The target is a death-on-curing family toxin from a type II toxin-antitoxin system of Marinihelvus fidelis.

Target sequence: MRNRAVFYWLDKPEILAQQRLLIDIYGGAHGVLNEGALDSTLARPVNLNAYEGVDDPCRLAACYGYGFAKNHCFVDGNKRVALVTMDVFLGLHDLDLCASEPEAVAIILALCTDDLNEDELARWLRLNTRPLD

Its site combines a helical stretch from Glu14 to Tyr26 with another bearing Val84, Asp87, Val88, Gly91 and Leu92, bordered by acidic residues such as Asp94 and Asp96. The starting design, a 69-residue minibinder, lays its second helix across this surface, with its first and third helices contributing on either side.

Starting design: MSRFYKYFKPLSKSDFLKFGTLAVAIRLSSNAKKAFELMKKLAKKNPKLQIAFEKFAEFAEKGYLKRIK

In silico complex, binder last:
């Protein structure tokens, strides 16, 4: 009794809408800087699940977060997209990312400075995530 | 605590993501008023969004929105 989880994958129109909302709130420029990077960032967690058998929602969320923090998909808002995407992906899967806001920001910054890698991000998410119920 | 996702579960995935994005922005506190007003505007689109907004707003006013003046 476990695994074979069905995941709700994030698609491009949804992430574009998210970036637009975040720019509307925080300022900066709308738009995609690198379409190929956006496509690969969205595909990678799906491929981890399909071809490497990754069933851990925290590992899949880390894949999204790492990609958005590092791949420069958007003109602006990449760090916020990374953070919000991890939170919302986990929420879609009945998981509550319960870290404090300053700590979550610090984790994203550590990715951007190469002080944290993708596996360490996944571990941090596991330690800071609990069931919604 | 980000326990607001239960209020968004009846929504389509697309609307869940929009409301989730705005709710996390409110939790991050910077520009929370602007994020709340965008969510309120989106809620006018249909009754499911309006119901989700009303439940979230009641929850948020007990905590997050006290910081908005």
């Amino acid at each position: 009794m476990r695994n074979r989880a069905v995941f709700y994958w994030l698609d491009k129109p949804e992430i574009l809408a998210q970036q637009r909302l975040l720019i509307d709130i925080y300022g900066g420029a709308h738009g995609v800087l690198n379409e190929g990077a956006l496509d690969s960032t969205l595909a990678r967690p799906v491929n981890l699940n399909a071809y490497e058998g990754v069933d851990d929602p925290c590992r899949l969320a880390a894949c999204y977060g790492y990609g958005f923090a590092k791949n420069h998909c958007f003109v602006d808002g990449n760090k916020r997209v990374a953070l919000v995407t991890m939170d919302v992906f986990l929420g879609l899967h009945d998981l509550d990312l319960c870290a404090s806001e300053p700590e979550a920001v610090a984790i994203i910054l550590a990715l951007c400075t190469d002080d944290l890698n993708e596996d360490e991000l996944a571990r941090w998410l596991r330690l800071n995530t609990r069931p919604l119920d | 605590m980000s326990r607001f996702y239960k209020y968004f579960k009846p929504l389509s995935k697309s609307d869940f993501l929009k409301f989730g994005t705005l709710a996390v922005a409110i939790r991050l506190s910077s520009n929370a008023k602007k994020a709340f007003e965008l969510m309120k505007k989106l809620a006018k689109k249909n009754p499911k969004l309006q119901i989700a907004f009303e439940k979230f707003a009641e929850f948020a006013e007990k905590g997050y929105l006290k910081r908005i003046k």

All structures and binding effects here come from computational prediction, with no experimental measurement. Each mutant is built on, and compared with, the best design so far.

Q: What happens when we change binder Lys18 to Arg?

A: Computed binding goes up, and Arg18 is kept. Both side chains rest against target Leu21, and Arg may cover it better while preserving the positive charge. Binder Ser14 also gains a hydrogen bond to target Glu14.

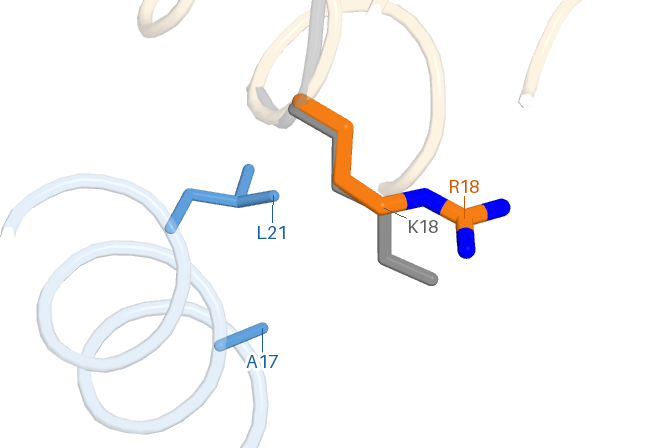
Binder Lys18 to Arg near target Ala17 and Leu21, with the old side chain gray, the new one orange and target residues blue. Only one of the repeated predictions is pictured each time, with dashes for its possible hydrogen bonds; a bond that most other predictions lack is treated as absent in the text.

Q: What about binder Asn31 to Gln together with Leu38 to Gln?

A: This mutant ranks worse. Asn31's hydrogen bond to the backbone of target Ile25 gives way to packing against Ile25 and Tyr26. Leu38 lay against that same Ile25, which polar Gln38 only grazes. Either replacement could be responsible.

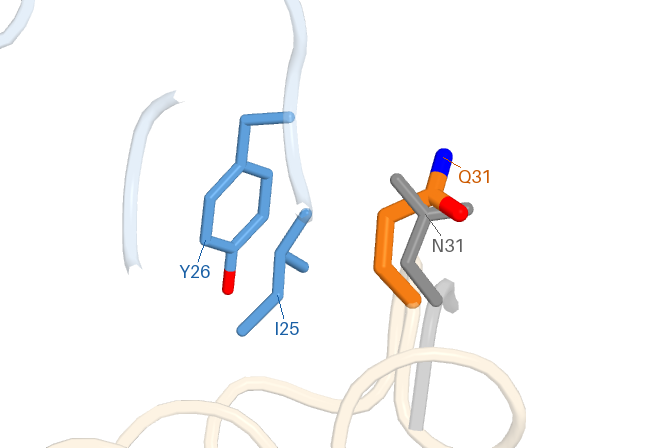
Binder Asn31 to Gln beside target Ile25 and Tyr26.

Q: Suppose we change binder Gly20 to Leu, in the second helix?

A: Computed binding goes down sharply. Gly20 just brushed target Val88, whereas Leu20 meets target Leu21 in a shifted pose, and binder Tyr5 loses its hydrogen bonds to target Asp87. There is probably too little room here for a larger residue.

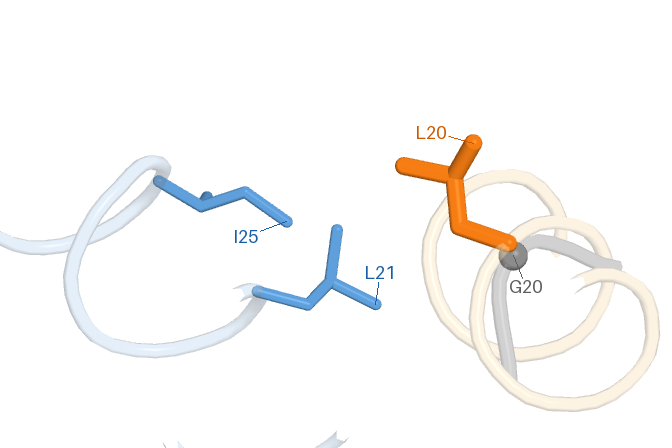
Binder Gly20 to Leu near target Leu21 and Ile25, with the old binder overlaid on the new pose.

Q: How does binder Tyr5 to Met fare alongside Asn31 to Ala?

A: The pair ranks far worse. Tyr5 hydrogen-bonded to the target's Asp87 side chain and Asp87 and Val88 backbone, and packed there and on Gly91. Met, lacking both ring and hydroxyl, retains only packing with Val88. Ala31 also gives up the bond to target Ile25, so the blame cannot be divided.

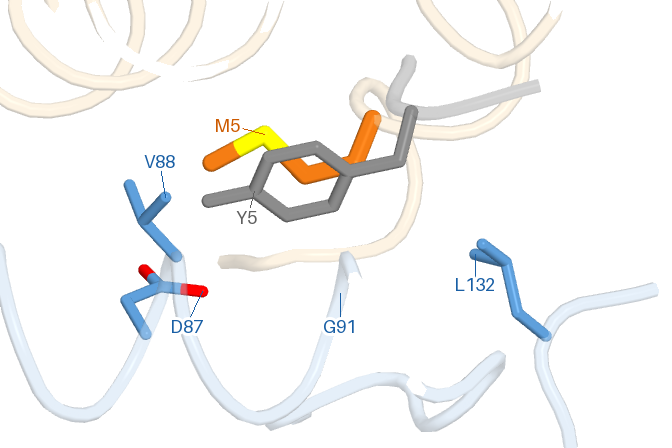
Binder Tyr5 to Met among target Asp87, Val88, Gly91 and Leu132.

Q: And binder Phe16 to Tyr with Leu38 to Met?

A: Computed binding goes down a long way. Tyr16 preserves Phe's contacts with target Val88, Gly91 and Leu92 and adds backbone hydrogen bonds to the latter two, while Met38 stays against target Ile25. However, binder Tyr5 loses its bonds to the target backbone, so the new bonds may come at its expense.

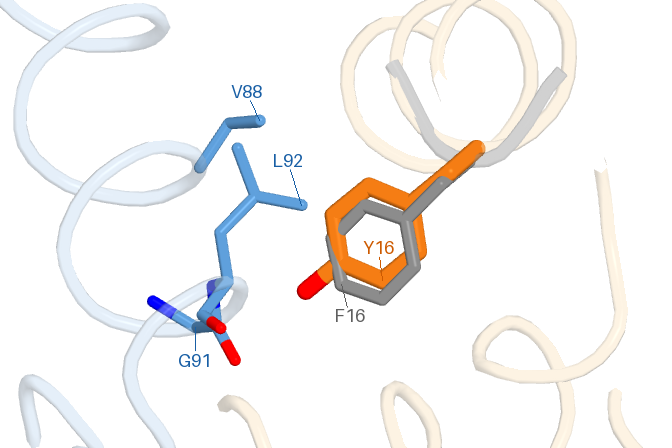
Binder Phe16 to Tyr against target Val88, Gly91 and Leu92.

Q: What does shortening binder Leu17 to Val do?

A: The mutant ranks better, and Val17 joins Arg18 in the best design so far. Val still touches target Glu14 and Val88 but no longer reaches Leu10, and binder Ser14's bond to target Glu14 disappears. These losses do not explain the gain; perhaps the smaller side chain sits more comfortably.

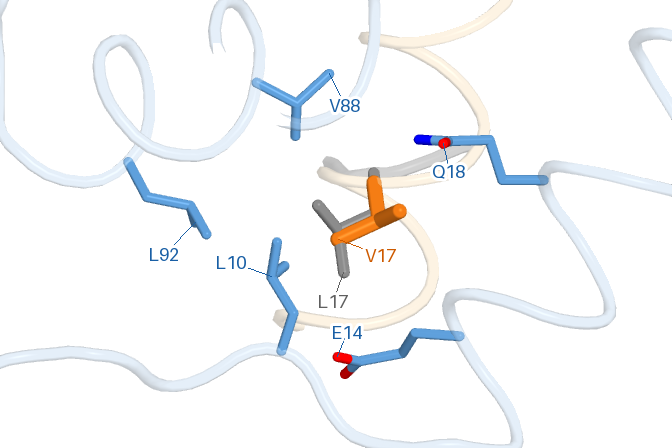
Binder Leu17 to Val near target Leu10, Glu14 and Val88.

Q: Now take binder Val24 to Arg. What follows?

A: There is a large drop in computed binding. Arg24 keeps Val's contacts with target Val84 and Asp87 and forms a salt bridge to Asp87. But binder Arg27 loses its own bridge to that aspartate, and binder Leu28 leaves target Leu83. The long, charged side chain seems to displace its neighbours' interactions.

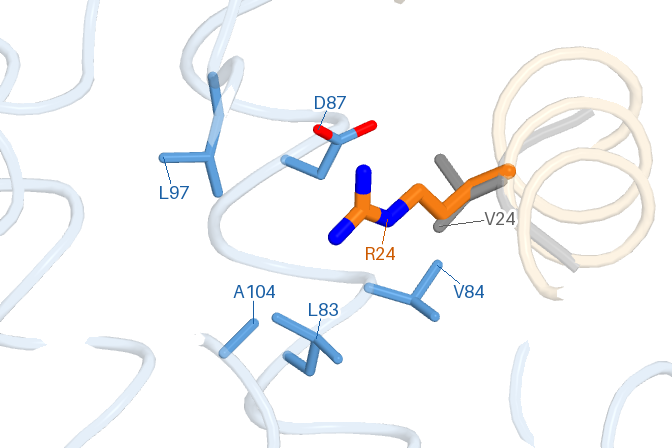
Binder Val24 to Arg near target Leu83, Val84 and Asp87.

Q: What if we combine binder Gly20 to Asn and Asn31 to Asp?

A: The combination ranks much worse. Asn20 presses on target Val88, while binder Tyr5 loses its Val88 packing and its bonds to the target backbone, again suggesting crowding at position 20. Asp31 may also contribute, since it drops the bond to target Ile25 and finds no lasting partner.

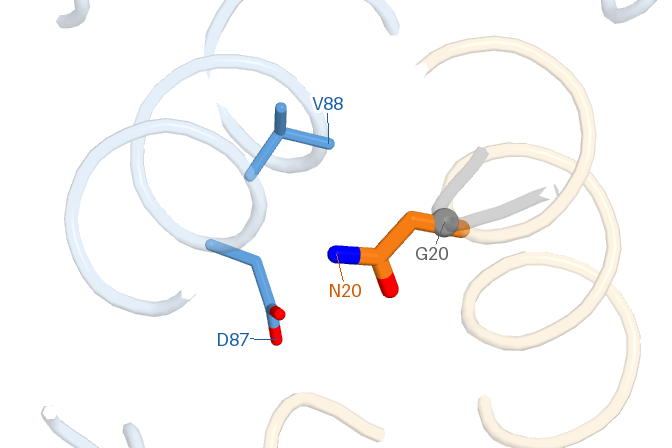
Binder Gly20 to Asn beside target Asp87 and Val88.

Q: What comes of binder Arg3 to Gln, in the N-terminal loop?

A: Computed binding is essentially unchanged, and Arg3 stays. Gln removes a positive charge near target Arg130, keeps contact with target Leu132, touches Asp96 and hydrogen-bonds to the Asp133 backbone. These changes look helpful but bring no net benefit, perhaps because the chain end is flexible.

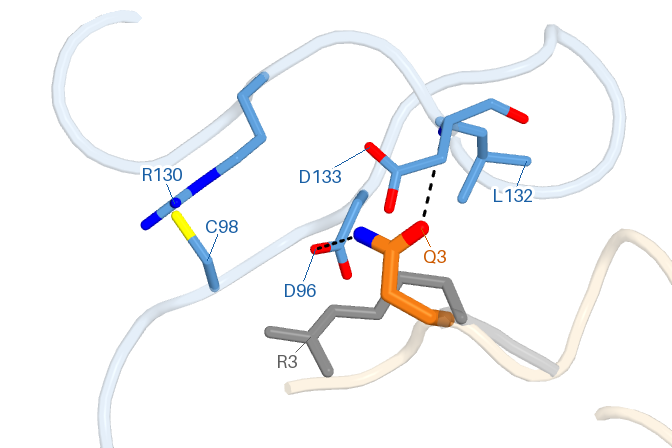
Binder Arg3 to Gln near target Asp96, Arg130, Leu132 and Asp133.

Q: How about binder Asn31 to Leu on its own?

A: It ranks far worse. Leu packs against target Ile25 but cannot make Asn's hydrogen bond to its backbone. A bulky hydrophobic residue may be a poor fit for this binder loop, where it comes up against a polar piece of target backbone.

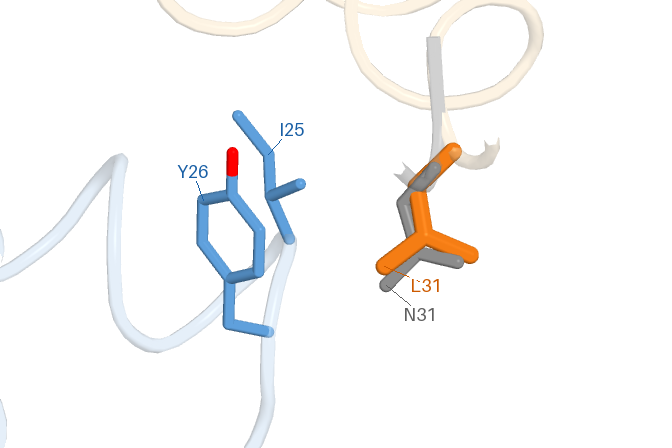
Binder Asn31 to Leu beside target Ile25 and Tyr26.

Q: And binder Phe16 to Tyr by itself?

A: Computed binding goes down. As before, the ring lies on target Val88, Gly91 and Leu92, with added hydrogen bonds to the Gly91 and Leu92 backbone. Burying a hydroxyl means stripping away its water, and in this largely nonpolar patch the new bonds may not repay that cost.

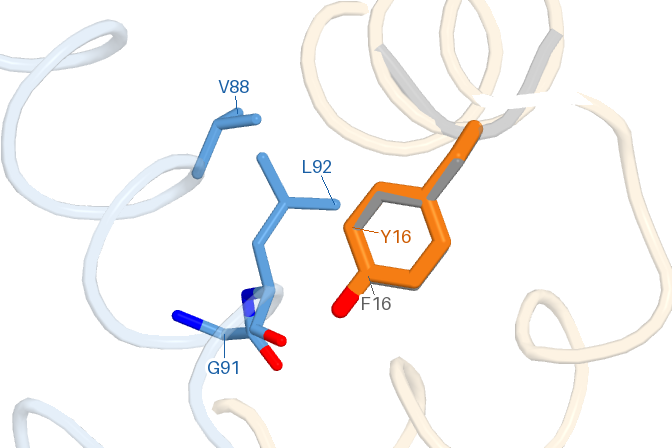
Binder Phe16 to Tyr, as a single replacement, against target Val88, Gly91 and Leu92.

Q: What happens with binder Arg3 to Ser plus Ser29 to Gly?

A: This mutant ranks better, and both replacements are carried forward. Ser3 touches target Asp96 and Leu132 without Arg's repulsion from target Arg130. Gly29 skims target Glu101, where Ser had no stable contact. Binder Tyr5 and Arg18 gain packing on target Leu132 and Ala17 respectively, though binder Leu28 loses target Leu83. Neither replacement can take sole credit, and Gln3 showed that removing the charge need not help.

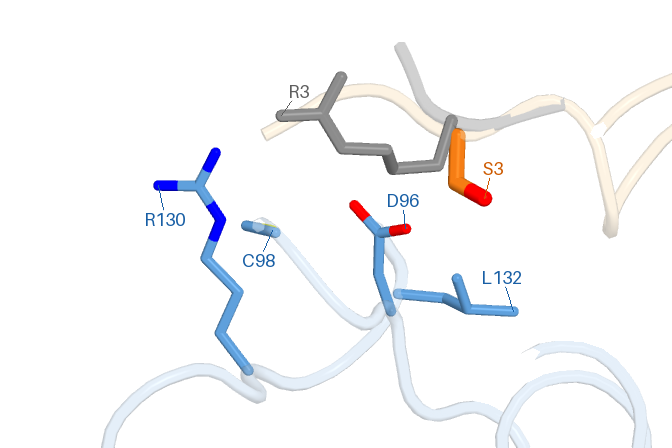
Binder Arg3 to Ser near target Asp96, Arg130 and Leu132.

Q: What does enlarging binder Ala25 to Val do?

A: The ranking holds about level, so Ala25 remains. Val adds target Ile25 to the existing Tyr26 contact, but binder Asn31 trades its hydrogen bond to Ile25 for packing, and binder Ala35 loses touch with it. The gains and losses plausibly cancel.

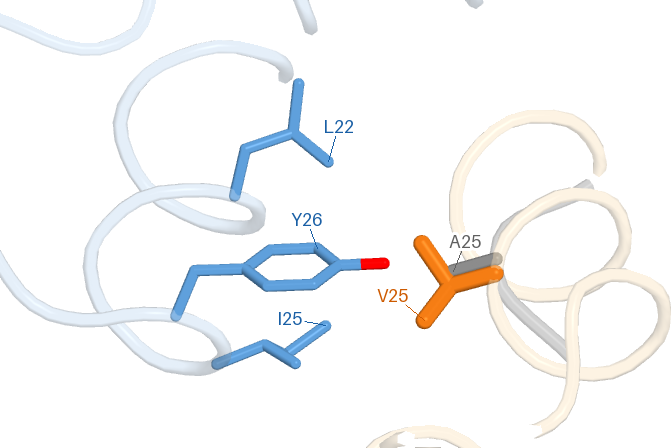
Binder Ala25 to Val near target Leu22, Ile25 and Tyr26.

Q: Consider binder Thr21 to Arg with Ala25 to Ser. How do they fare?

A: Computed binding goes down steeply, and the binder adopts a different pose. Thr21 hydrogen-bonded to target Gln18 and nestled among Leu21, Leu22 and Val84. Arg21 abandons the leucines and forms a salt bridge with target Asp87, while Ser25 leaves target Tyr26 to bond with Glu14. Together they appear to upset a fit built on compact side chains.

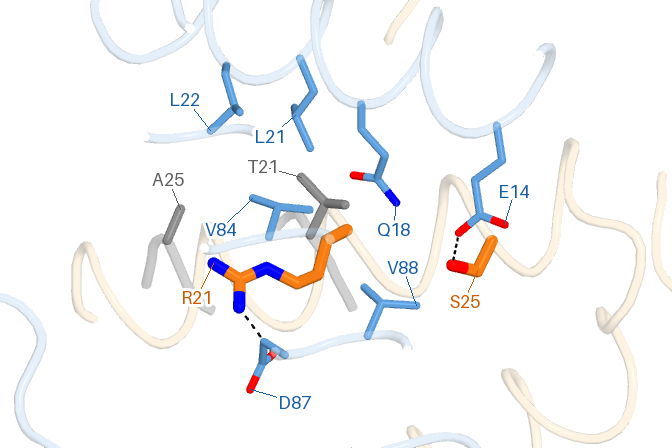
Binder Thr21 to Arg and Ala25 to Ser, with target Glu14, Gln18, Leu21, Leu22, Val84 and Asp87.

Q: What about binder Asn31 to Gly?

A: It ranks about the same, and Asn31 is retained. Gly has only faint contact with target Ile25 and Tyr26, so Asn's hydrogen bond is dispensable, and its loss alone cannot explain the Leu result. Asn and Gly both readily adopt unusual backbone angles, which this loop may need.

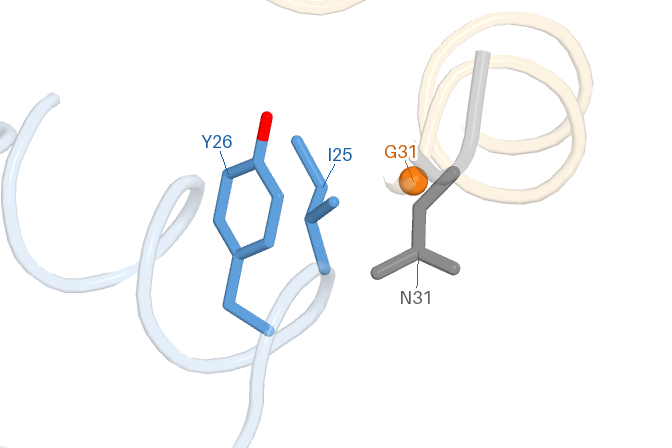
Binder Asn31 to Gly beside target Ile25 and Tyr26.

Q: What follows from binder Leu38 to Ile, in the third helix?

A: Computed binding hardly moves, and Leu38 stays. Leu touches target Asp24 and Ile25, while Ile reaches only Asp24. This edge of the interface seems to tolerate a similar hydrophobic shape.

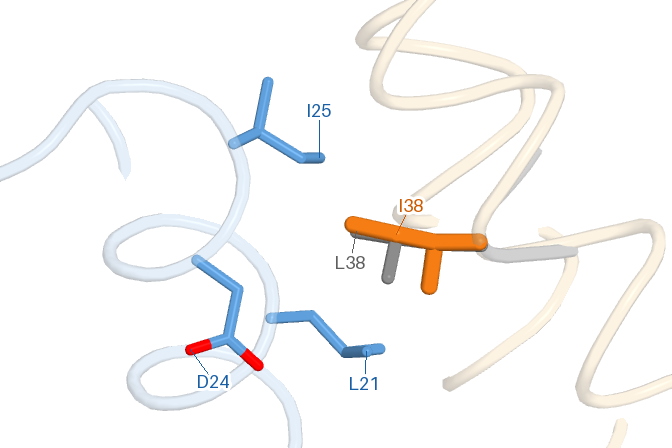
Binder Leu38 to Ile near target Leu21, Asp24 and Ile25.

Q: And if binder Ala25 to Val comes with Lys33 to Glu?

A: The mutant ranks worse. The pose changes, putting position 25 against target Glu14 instead of Tyr26. Val25 alone was neutral, which points to Glu33 or the combination. Neither Lys33 nor Glu33 contacts the target consistently, so any effect of the charge reversal is probably indirect.

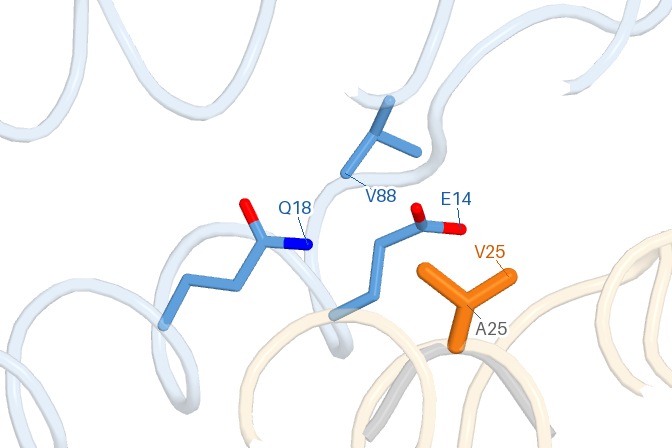
Binder Ala25 to Val near target Glu14, Gln18 and Val88, with the old binder overlaid on the new pose.

The best design overall carries Arg3 to Ser, Leu17 to Val, Lys18 to Arg and Ser29 to Gly. It ranks far better than the start, and its interface is predicted with confidence.

Final design: MSSFYKYFKPLSKSDFVRFGTLAVAIRLGSNAKKAFELMKKLAKKNPKLQIAFEKFAEFAEKGYLKRIK

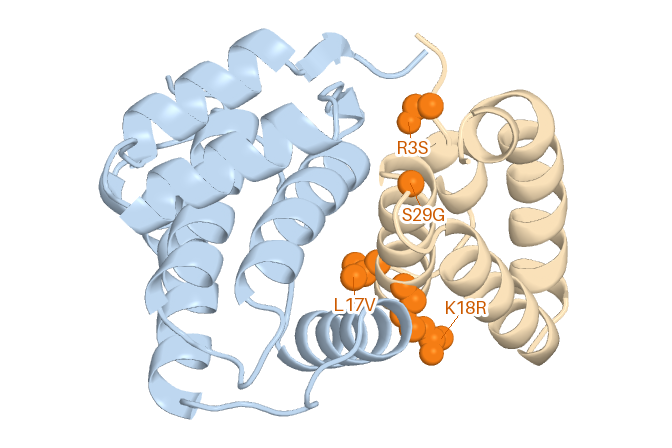
The final complex, with the target pale blue, the binder pale orange and side chains that differ from the start shown as orange spheres.

So what does this target want? The predictions favor binder Tyr5 hydrogen-bonded to target Asp87 and Val88, and Phe16 on the patch formed by target Val88, Gly91 and Leu92. Along the binder's second helix they favor compact residues: Val17, Gly20, Thr21, Val24, and Ala or Val at 25. Around these, binder Arg18 covers target Leu21, and binder Lys9, Lys13 and Arg27 pair with target acids, although those three were never varied.

At the margins, the predictions favor binder Ser3 together with Gly29, Asn or Gly at 31, and Leu or Ile at 38. They disfavor bulk at 20, Tyr at 16, Arg at 24 and Leu at 31, as well as Arg21 paired with Ser25. Above all, they favor a close fit that preserves existing interactions over an extra hydrogen bond or salt bridge that disturbs them.